Interviewer: The target is the molybdopterin synthase sulfur carrier subunit from Alteromonas: MMKVKLFAQIREVTGTESLEMAVPDDATIEGVRQALMAKGPQWQQALSANVLCACNQTLCDGTMVVSEQDEVAFFPPVTGG

The starting antibody Fv, numbered sequentially along each chain (H: heavy, L: light), is: VH: EVQLVESGGGLIQPGGSLRLSCAASGFTFSSYDMSWVRQAPGKGLEWVSVIASDGNTDYADSVKGRFTISRDNSKNTLYLQMSSLRAEDTAVYYCARVDGVRFDYWGQGTMVTVSS VL: DIQMTQSPFTLSASVGDRVTITCRASQSIFIFLNWYQQKPGKAPKLLIYAATTLQSGVPSRFSGSESGTDFTLTISSLQPEDFATYYCQQLDSIPWTFGQGTKVEIK

The two are predicted to dock like this:
């Protein structure tokens, strides 16, 4: 199982700070994002746009390959409002 | 060639008002958050205020109620309206661009001196 | 407010030395930590963002690392142009506080 952490507005809109999930068939950050968005309308709202990601505490993009035991984070860009 | 140029600094008495400007060029100004950071002489950096691309603002507690950050996207200009100035507001004021996770470009700064 | 405790306050070093500067956050800030270099009379210059990501155009002798709430800036082999003051900044929550700075001086 891989671990996913959600920050700021993404955490608040989904009501979820962290979860464990299986590595999706598309084993990339983008695949993880799509799998999470499929959980429901609030997940789609929180993750559909304006989202940054990290893998194992390192900033990355959606093409990053993921595996079992990875920690993936999704968070919004830093903003003043 | 991102450029940020601050102006409007000077000598002002306590209780006075001053408006700082930051002229931006080399990027789509309206798409970025912008921030003011100050540095008292011989001291460290202190975050002052931010204005988001959508116009939302935030302030450090030390300036809240006295300073107003604003932007004019048609002029590519960031502003800081300072009022009720105190000696402790004496500093170099920098404007900086906020790019999602970083303050990637900074101006050269403008000096504000608040003294009797 | 999140306090950023930076150490040492002043560091004396020679060209070629490996230099390590630390910054401790008073609470978890995830990867939302930046490092800046500032030379006298100049604006700060971004070196590292997101704790470990090198800013474009910054020499590879600069690196960042993290462990919990401890963050480290390392200069692998100090160059003459690296004598400056270094600041960390957290961007986890408003106010976006800076460390107090570390001045790197010629030994």
């Amino acid at each position: 199982m891989m671990k996913v952490k959600l920050f700021a507005q993404i955490r608040e809109v989904t009501g979820t700070e962290s979860l464990e999930m299986a590595v999706p068939d598309d084993a990339t950050i983008e695949g993880v994002r799509q799998a999470l968005m499929a959980k429901g309308p609030q997940w789609q709202q929180a993750l559909s746009a304006n989202v940054l990601c990290a893998c194992n505490q390192t900033l990355c993009d959606g093409t990053m390959v993921v595996s079992e035991q990875d920690e993936v984070a999704f968070f919004p860009p830093v903003t003043g409002g | 060639e991102v450029q940020l140029v601050e102006s409007g600094g000077g000598l002002i008495q306590p209780g006075g008002s001053l408006r700082l400007s930051c002229a931006a060029s080399g990027f789509t100004f309206s798409s970025y958050d912008m921030s003011w950071v100050r540095q008292a002489p011989g001291k460290g950096l202190e975050w002052v205020s931010v204005i988001a691309s959508d116009g939302n603002t935030d302030y450090a507690d030390s300036v809240k109620g006295r300073f107003t950050i604003s932007r004019d996207n048609s002029k590519n200009t960031l502003y800081l309206q300072m009022s009720s100035l105190r000696a402790e507001d004496t500093a170099v004021y920098y404007c900086a661009r906020v790019d999602g996770v970083r303050f990637d470009y900074w101006g050269q700064g403008t000096m504000v001196t608040v003294s009797s | 407010d999140i306090q950023m405790t930076q150490s040492p306050f002043t560091l004396s070093a020679s060209v070629g030395d490996r230099v390590t500067i630390t910054c401790r956050a008073s609470q978890s800030i995830f990867i939302f930590l930046n490092w800046y270099q500032q030379k006298p009379g100049k604006a700060p210059k971004l070196l590292i963002y997101a704790a470990t990501t090198l800013q474009s155009g910054v020499p590879s002798r600069f690196s960042g690392s993290e462990s919990g709430t401890d963050f480290t800036l390392t200069i692998s082999s100090l160059q003459p142009e690296d004598f400056a003051t270094y600041y960390c900044q957290q961007l986890d929550s408003i106010p976006w506080t800076f460390g107090q700075g570390t001045k790197v001086e010629i030994k």

Designer: All structures and outcomes here are computed predictions, untested by experiment.

Interviewer: What happens in the first step, L:F30I with L:L91H?

Designer: The modelled interface deteriorates sharply. Originally, L:F30 in CDR-L1 lies against target F7, A54, Q57, A73 and F75, while L:L91 in CDR-L3 meets target V78. The variant has no reliable pose, and either replacement could be responsible.

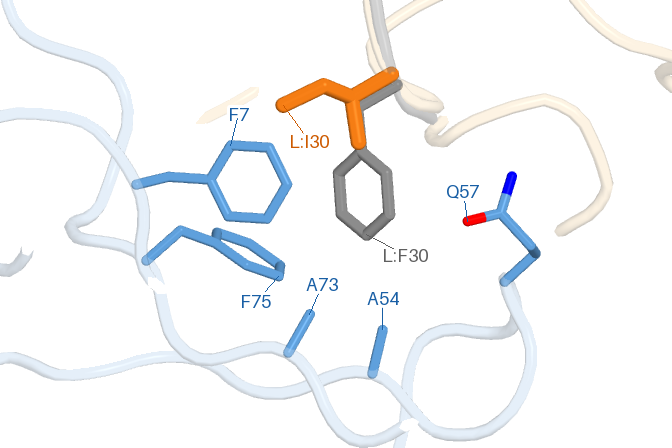
L:F30I on the earlier pose near target F7, Q57 and F75, with the old side chain gray, the new orange and the target blue. Only one of the repeated predictions is pictured each time, with dashes for its possible hydrogen bonds; a bond that most other predictions lack is treated as absent in the text.

Interviewer: And H:V101W, in CDR-H3?

Designer: Predicted affinity is lower. Valine only grazes target L52 and V78, whereas tryptophan rests against F75, P77 and V78 and hydrogen-bonds to the P76 backbone. These added contacts don't explain the decline.

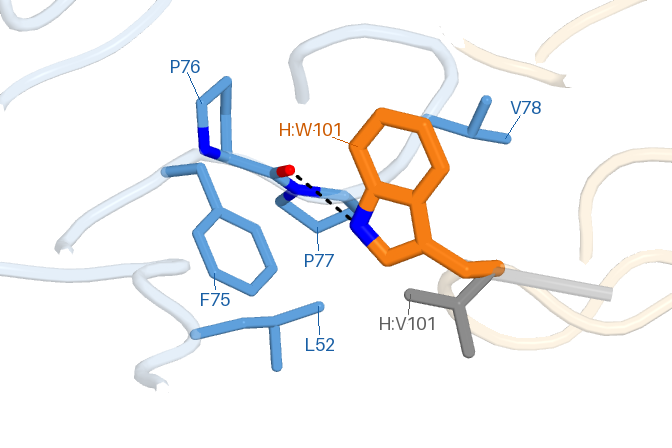
H:V101W with target F75, P76, P77 and V78.

Interviewer: What about H:G100W, next door?

Designer: Computed binding goes down steeply. The backbone hydrogen bond to target V78 survives, and the ring adds contact with L52. Perhaps a loop this close to the target accommodates bulk poorly.

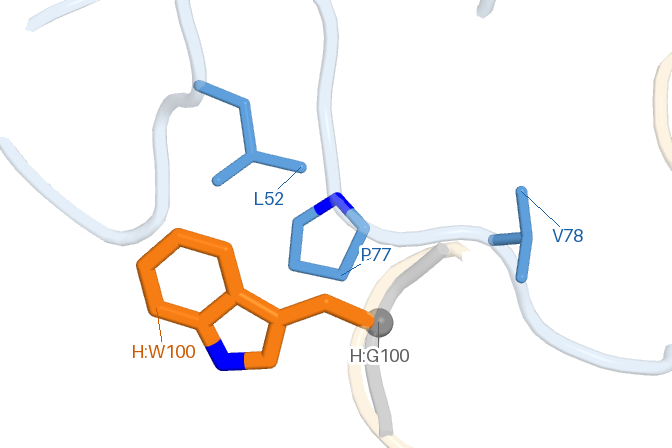
H:G100W with target L52, P77 and V78.

Interviewer: How does L:I94Q fare, in CDR-L3?

Designer: The modelled interface improves, and this becomes the template. Isoleucine has no consistent partner, but glutamine hydrogen-bonds to the backbone of target T79, plausibly satisfying an exposed polar group in the target's tail. H:A52 also gains contact with target G80, while H:D33 loses its packing against T79 and H:N56 against G81.

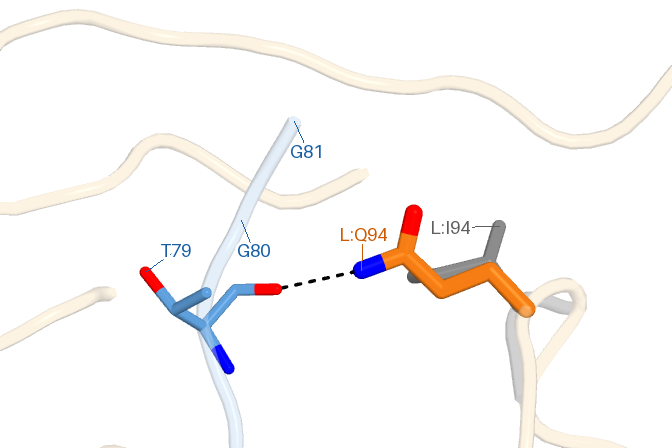
L:I94Q with target T79, G80 and G81.

Interviewer: Next, H:G100I with L:W96R?

Designer: This is expected to be a far weaker binder, with no dependable pose. In the template, H:G100 bonds to the backbone of target V78, and L:W96 in CDR-L3 covers V78 and T79. Added bulk or a positive charge beside that valine could each be at fault.

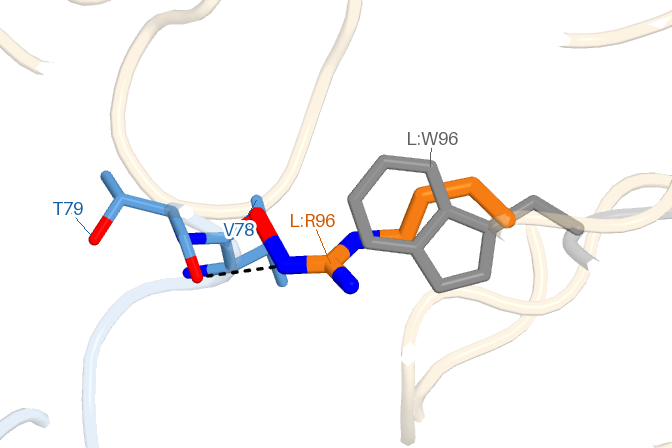
L:W96R with target V78 and T79.

Interviewer: What comes of L:F30W with L:Y49L?

Designer: The pair is predicted to be deleterious. Tryptophan keeps phenylalanine's contacts with target F7, Q57, A73 and F75, and framework position L:49 still meets target L59. Elsewhere, H:D33 regains packing against target T79, but it, H:V50 and H:A52 all lose hold of G80. Neither replacement can be singled out.

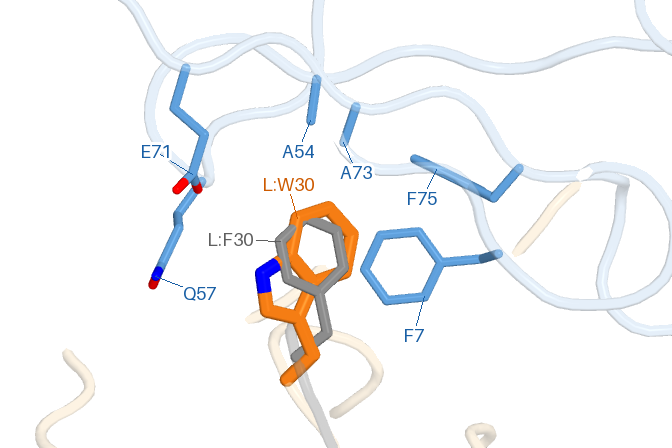
L:F30W with target F7, Q57, A73 and F75.

Interviewer: And H:D33Y with L:F30S?

Designer: Predicted affinity is much lower, and the pose is uncertain. H:D33 in CDR-H1 hydrogen-bonds to target T79 and the G80 backbone in the template. Tyrosine may not fit there, and serine is probably too small to cover target F7 and F75.

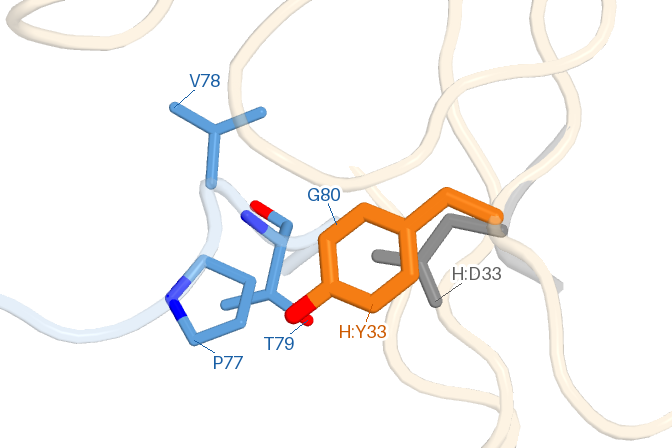
H:D33Y on the earlier pose near target T79 and G80.

Interviewer: What does L:W96E do alone?

Designer: It is predicted to be neutral, so the template stays. Tryptophan's packing against target V78 and T79 gives way to hydrogen bonds with T79 and the backbones of T79 and G80. H:V50, H:V98 and H:F103 gain contacts with the tail, but H:D33 loses both its hydrogen bonds and H:A52 leaves G80. The exchanges seem to cancel.

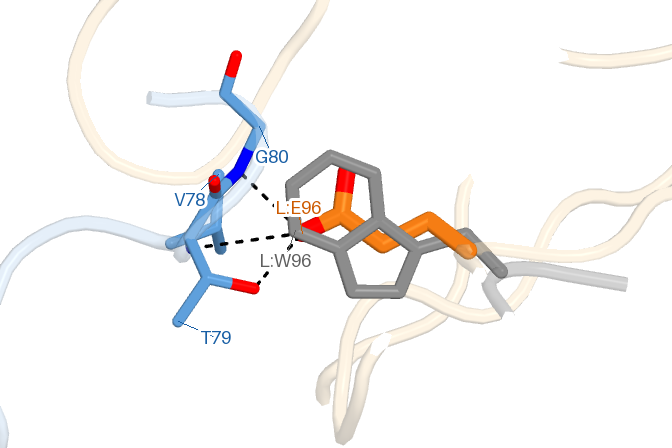
L:W96E with target V78, T79 and G80.

Interviewer: How about H:T57S with L:F32I?

Designer: Computed binding goes down a long way. H:57 in CDR-H2 loses only a faint touch on target G81, and L:32 in CDR-L1 still meets target F75. The contacts explain little, though isoleucine may be a poor substitute for ring-against-ring packing.

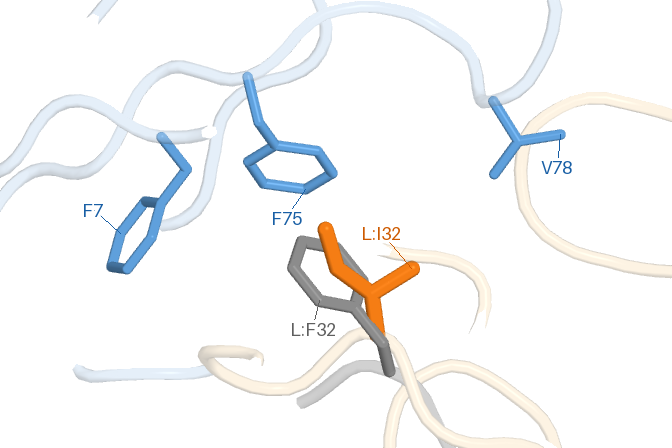
L:F32I with target F7, F75 and V78.

Interviewer: Then L:I31F with L:T53R?

Designer: The modelled interface deteriorates badly, leaving no trustworthy pose. In the template, L:I31 sits against target Q57, and L:T53 in CDR-L2 brushes target L59. Both replacements are larger, so crowding is possible.

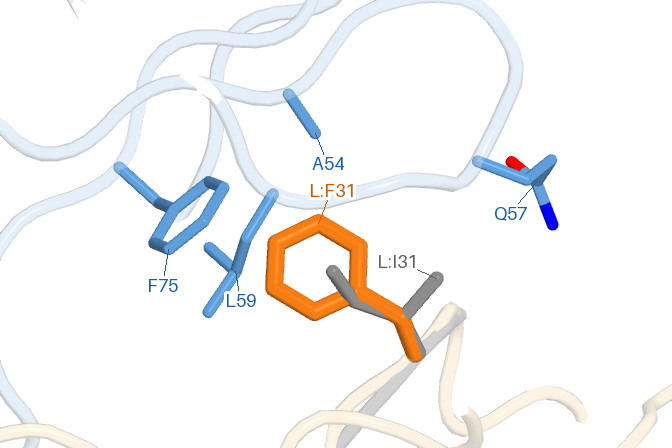
L:I31F on the earlier pose near target Q57, L59 and F75.

Interviewer: What follows from L:F32S with L:W96P?

Designer: The variant is expected to be a weaker binder. Serine scarcely reaches target F75, proline gives up V78 and T79, and H:D33 loses its bond to G80. New contacts from H:V101, L:F30 and L:I31 to target L52, A54 and F75, respectively, apparently cannot make up for two missing aromatic side chains.

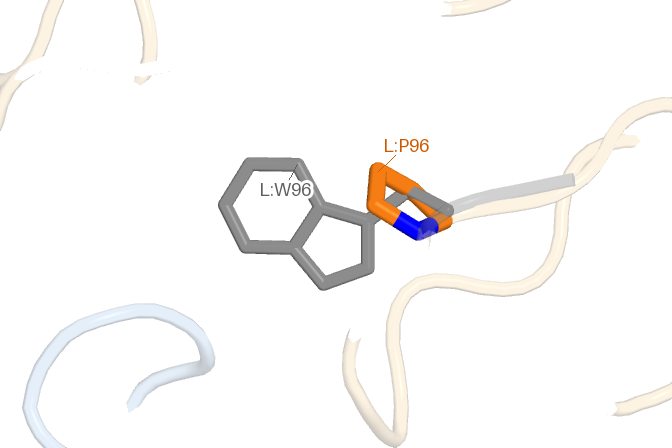
L:W96P, with the old binder laid onto the new pose and no target residue close enough to draw.

Interviewer: And H:T57N with L:Q94L?

Designer: Predicted affinity is lower. H:57 shifts its glancing contact from target G81 to G80, and H:N56 regains G81. Leucine only skims target T79 and G80, and cannot make glutamine's hydrogen bond. That fits the earlier advantage of glutamine over isoleucine, although H:T57N may contribute.

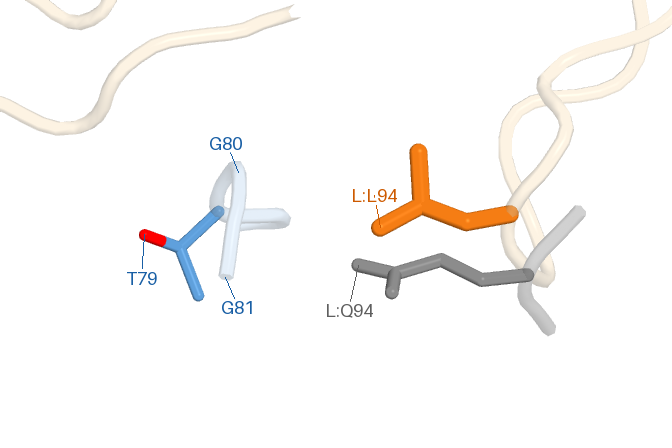
L:Q94L with target T79, G80 and G81.

Interviewer: What about H:V98P with L:F30I?

Designer: Together they are predicted to be strongly deleterious, and no convincing pose emerges. H:V98 hardly reaches target V78 in the template, but proline could distort CDR-H3. Isoleucine again removes the ring facing target F7 and F75, though it never appears alone.

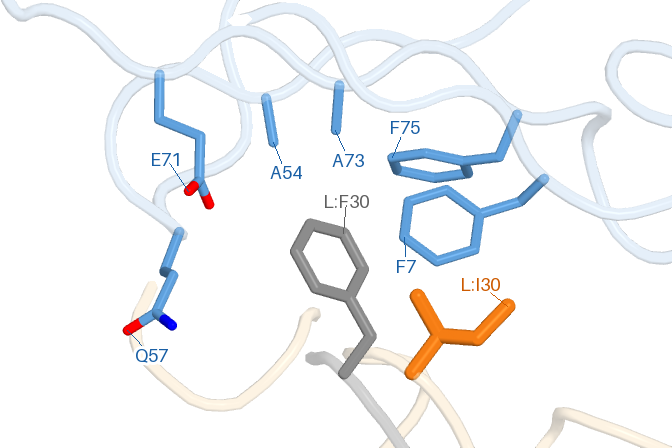
L:F30I with target F7, Q57, A73 and F75.

Interviewer: And L:L91G by itself?

Designer: Computed binding goes down drastically, with no settled pose. Glycine removes the side chain that lies against target V78 and may also loosen CDR-L3. Leucine looks important here, consistent with the earlier variant carrying histidine.

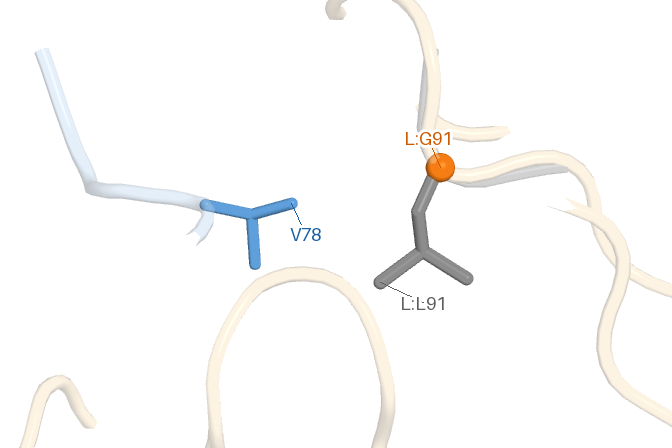
L:L91G on the earlier pose near target V78.

Interviewer: How does H:D58Y with L:F30Y turn out?

Designer: Predicted affinity is higher, and both replacements join the template. L:Y30 keeps target F7, Q57 and A73 and adds a hydrogen bond to E71, while L:I31 takes over its contact with F75. H:58 in CDR-H2 moves from grazing target G81 to grazing T79. H:D33 and H:V50 now pack against T79, and they and H:A52 release G80. A hydroxyl reaching a carboxylate is an appealing explanation, but the two replacements cannot be separated.

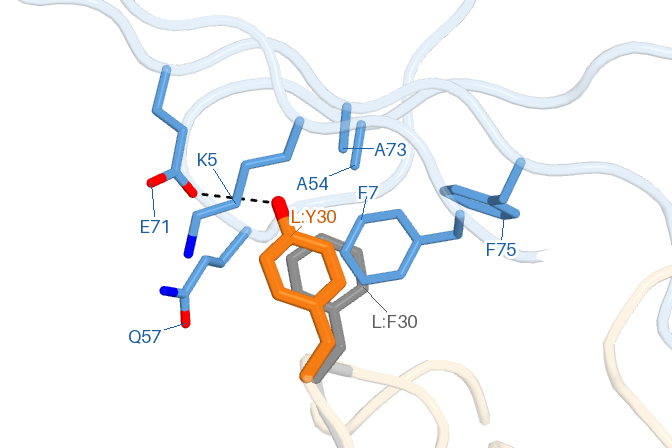
L:F30Y with target F7, Q57, E71, A73 and F75.

Interviewer: And H:D54N with L:Y30D?

Designer: The modelled interface deteriorates severely, and the pose becomes unreliable. H:D54 in CDR-H2 makes only marginal contact with target G81 in the template. Aspartate at L:30 removes the ring and would put a negative charge near target E71, making it the likelier cause, though unproven.

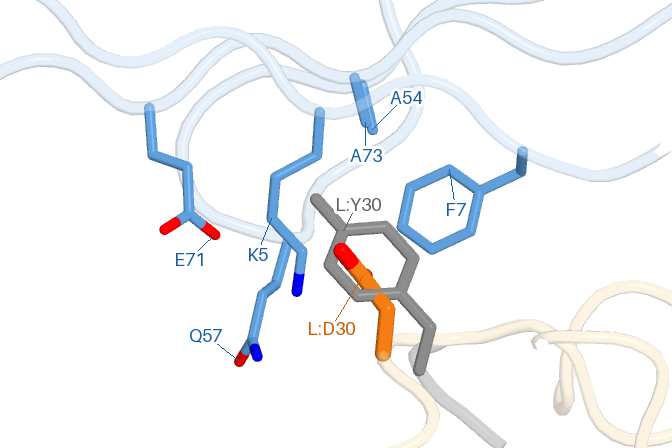
L:Y30D with target F7, Q57, E71 and A73.

Interviewer: Which design comes out best overall?

Designer: The one carrying L:I94Q, H:D58Y and L:F30Y, which has a confidently modelled interface and is expected to be a much stronger binder than the start: VH: EVQLVESGGGLIQPGGSLRLSCAASGFTFSSYDMSWVRQAPGKGLEWVSVIASDGNTYYADSVKGRFTISRDNSKNTLYLQMSSLRAEDTAVYYCARVDGVRFDYWGQGTMVTVSS VL: DIQMTQSPFTLSASVGDRVTITCRASQSIYIFLNWYQQKPGKAPKLLIYAATTLQSGVPSRFSGSESGTDFTLTISSLQPEDFATYYCQQLDSQPWTFGQGTKVEIK

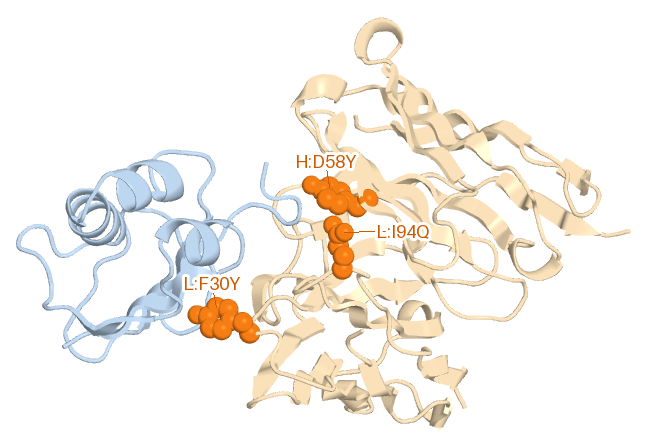
The final complex, with the target pale blue, the binder pale orange and side chains that differ from the start as orange spheres.

Interviewer: What does this target want from a binder?

Designer: The predictions favor covering two areas. On the target's strands, F7, A73 and F75 suit aromatic partners: tyrosine at L:30, which also reaches E71, and phenylalanine at L:32. Beside them, L:I31 meets target Q57, L59 and F75, with L:Y49 and L:A50 also against L59.

In the tail, target V78 takes hydrophobic packing from L:L91, L:W96 and H:V101, plus a backbone bond from H:G100, while T79 takes a hydrogen bond from H:D33. Glutamine is favored at L:94, although its bond to T79 is not evident in the final model, and glutamate is tolerated at L:96.

The predictions argue against tryptophan at H:100 or H:101 and glycine at L:91. Less certainly, since those replacements come in pairs, they discourage losing the ring at L:30 or L:32. Extra contacts alone do not ensure higher predicted affinity.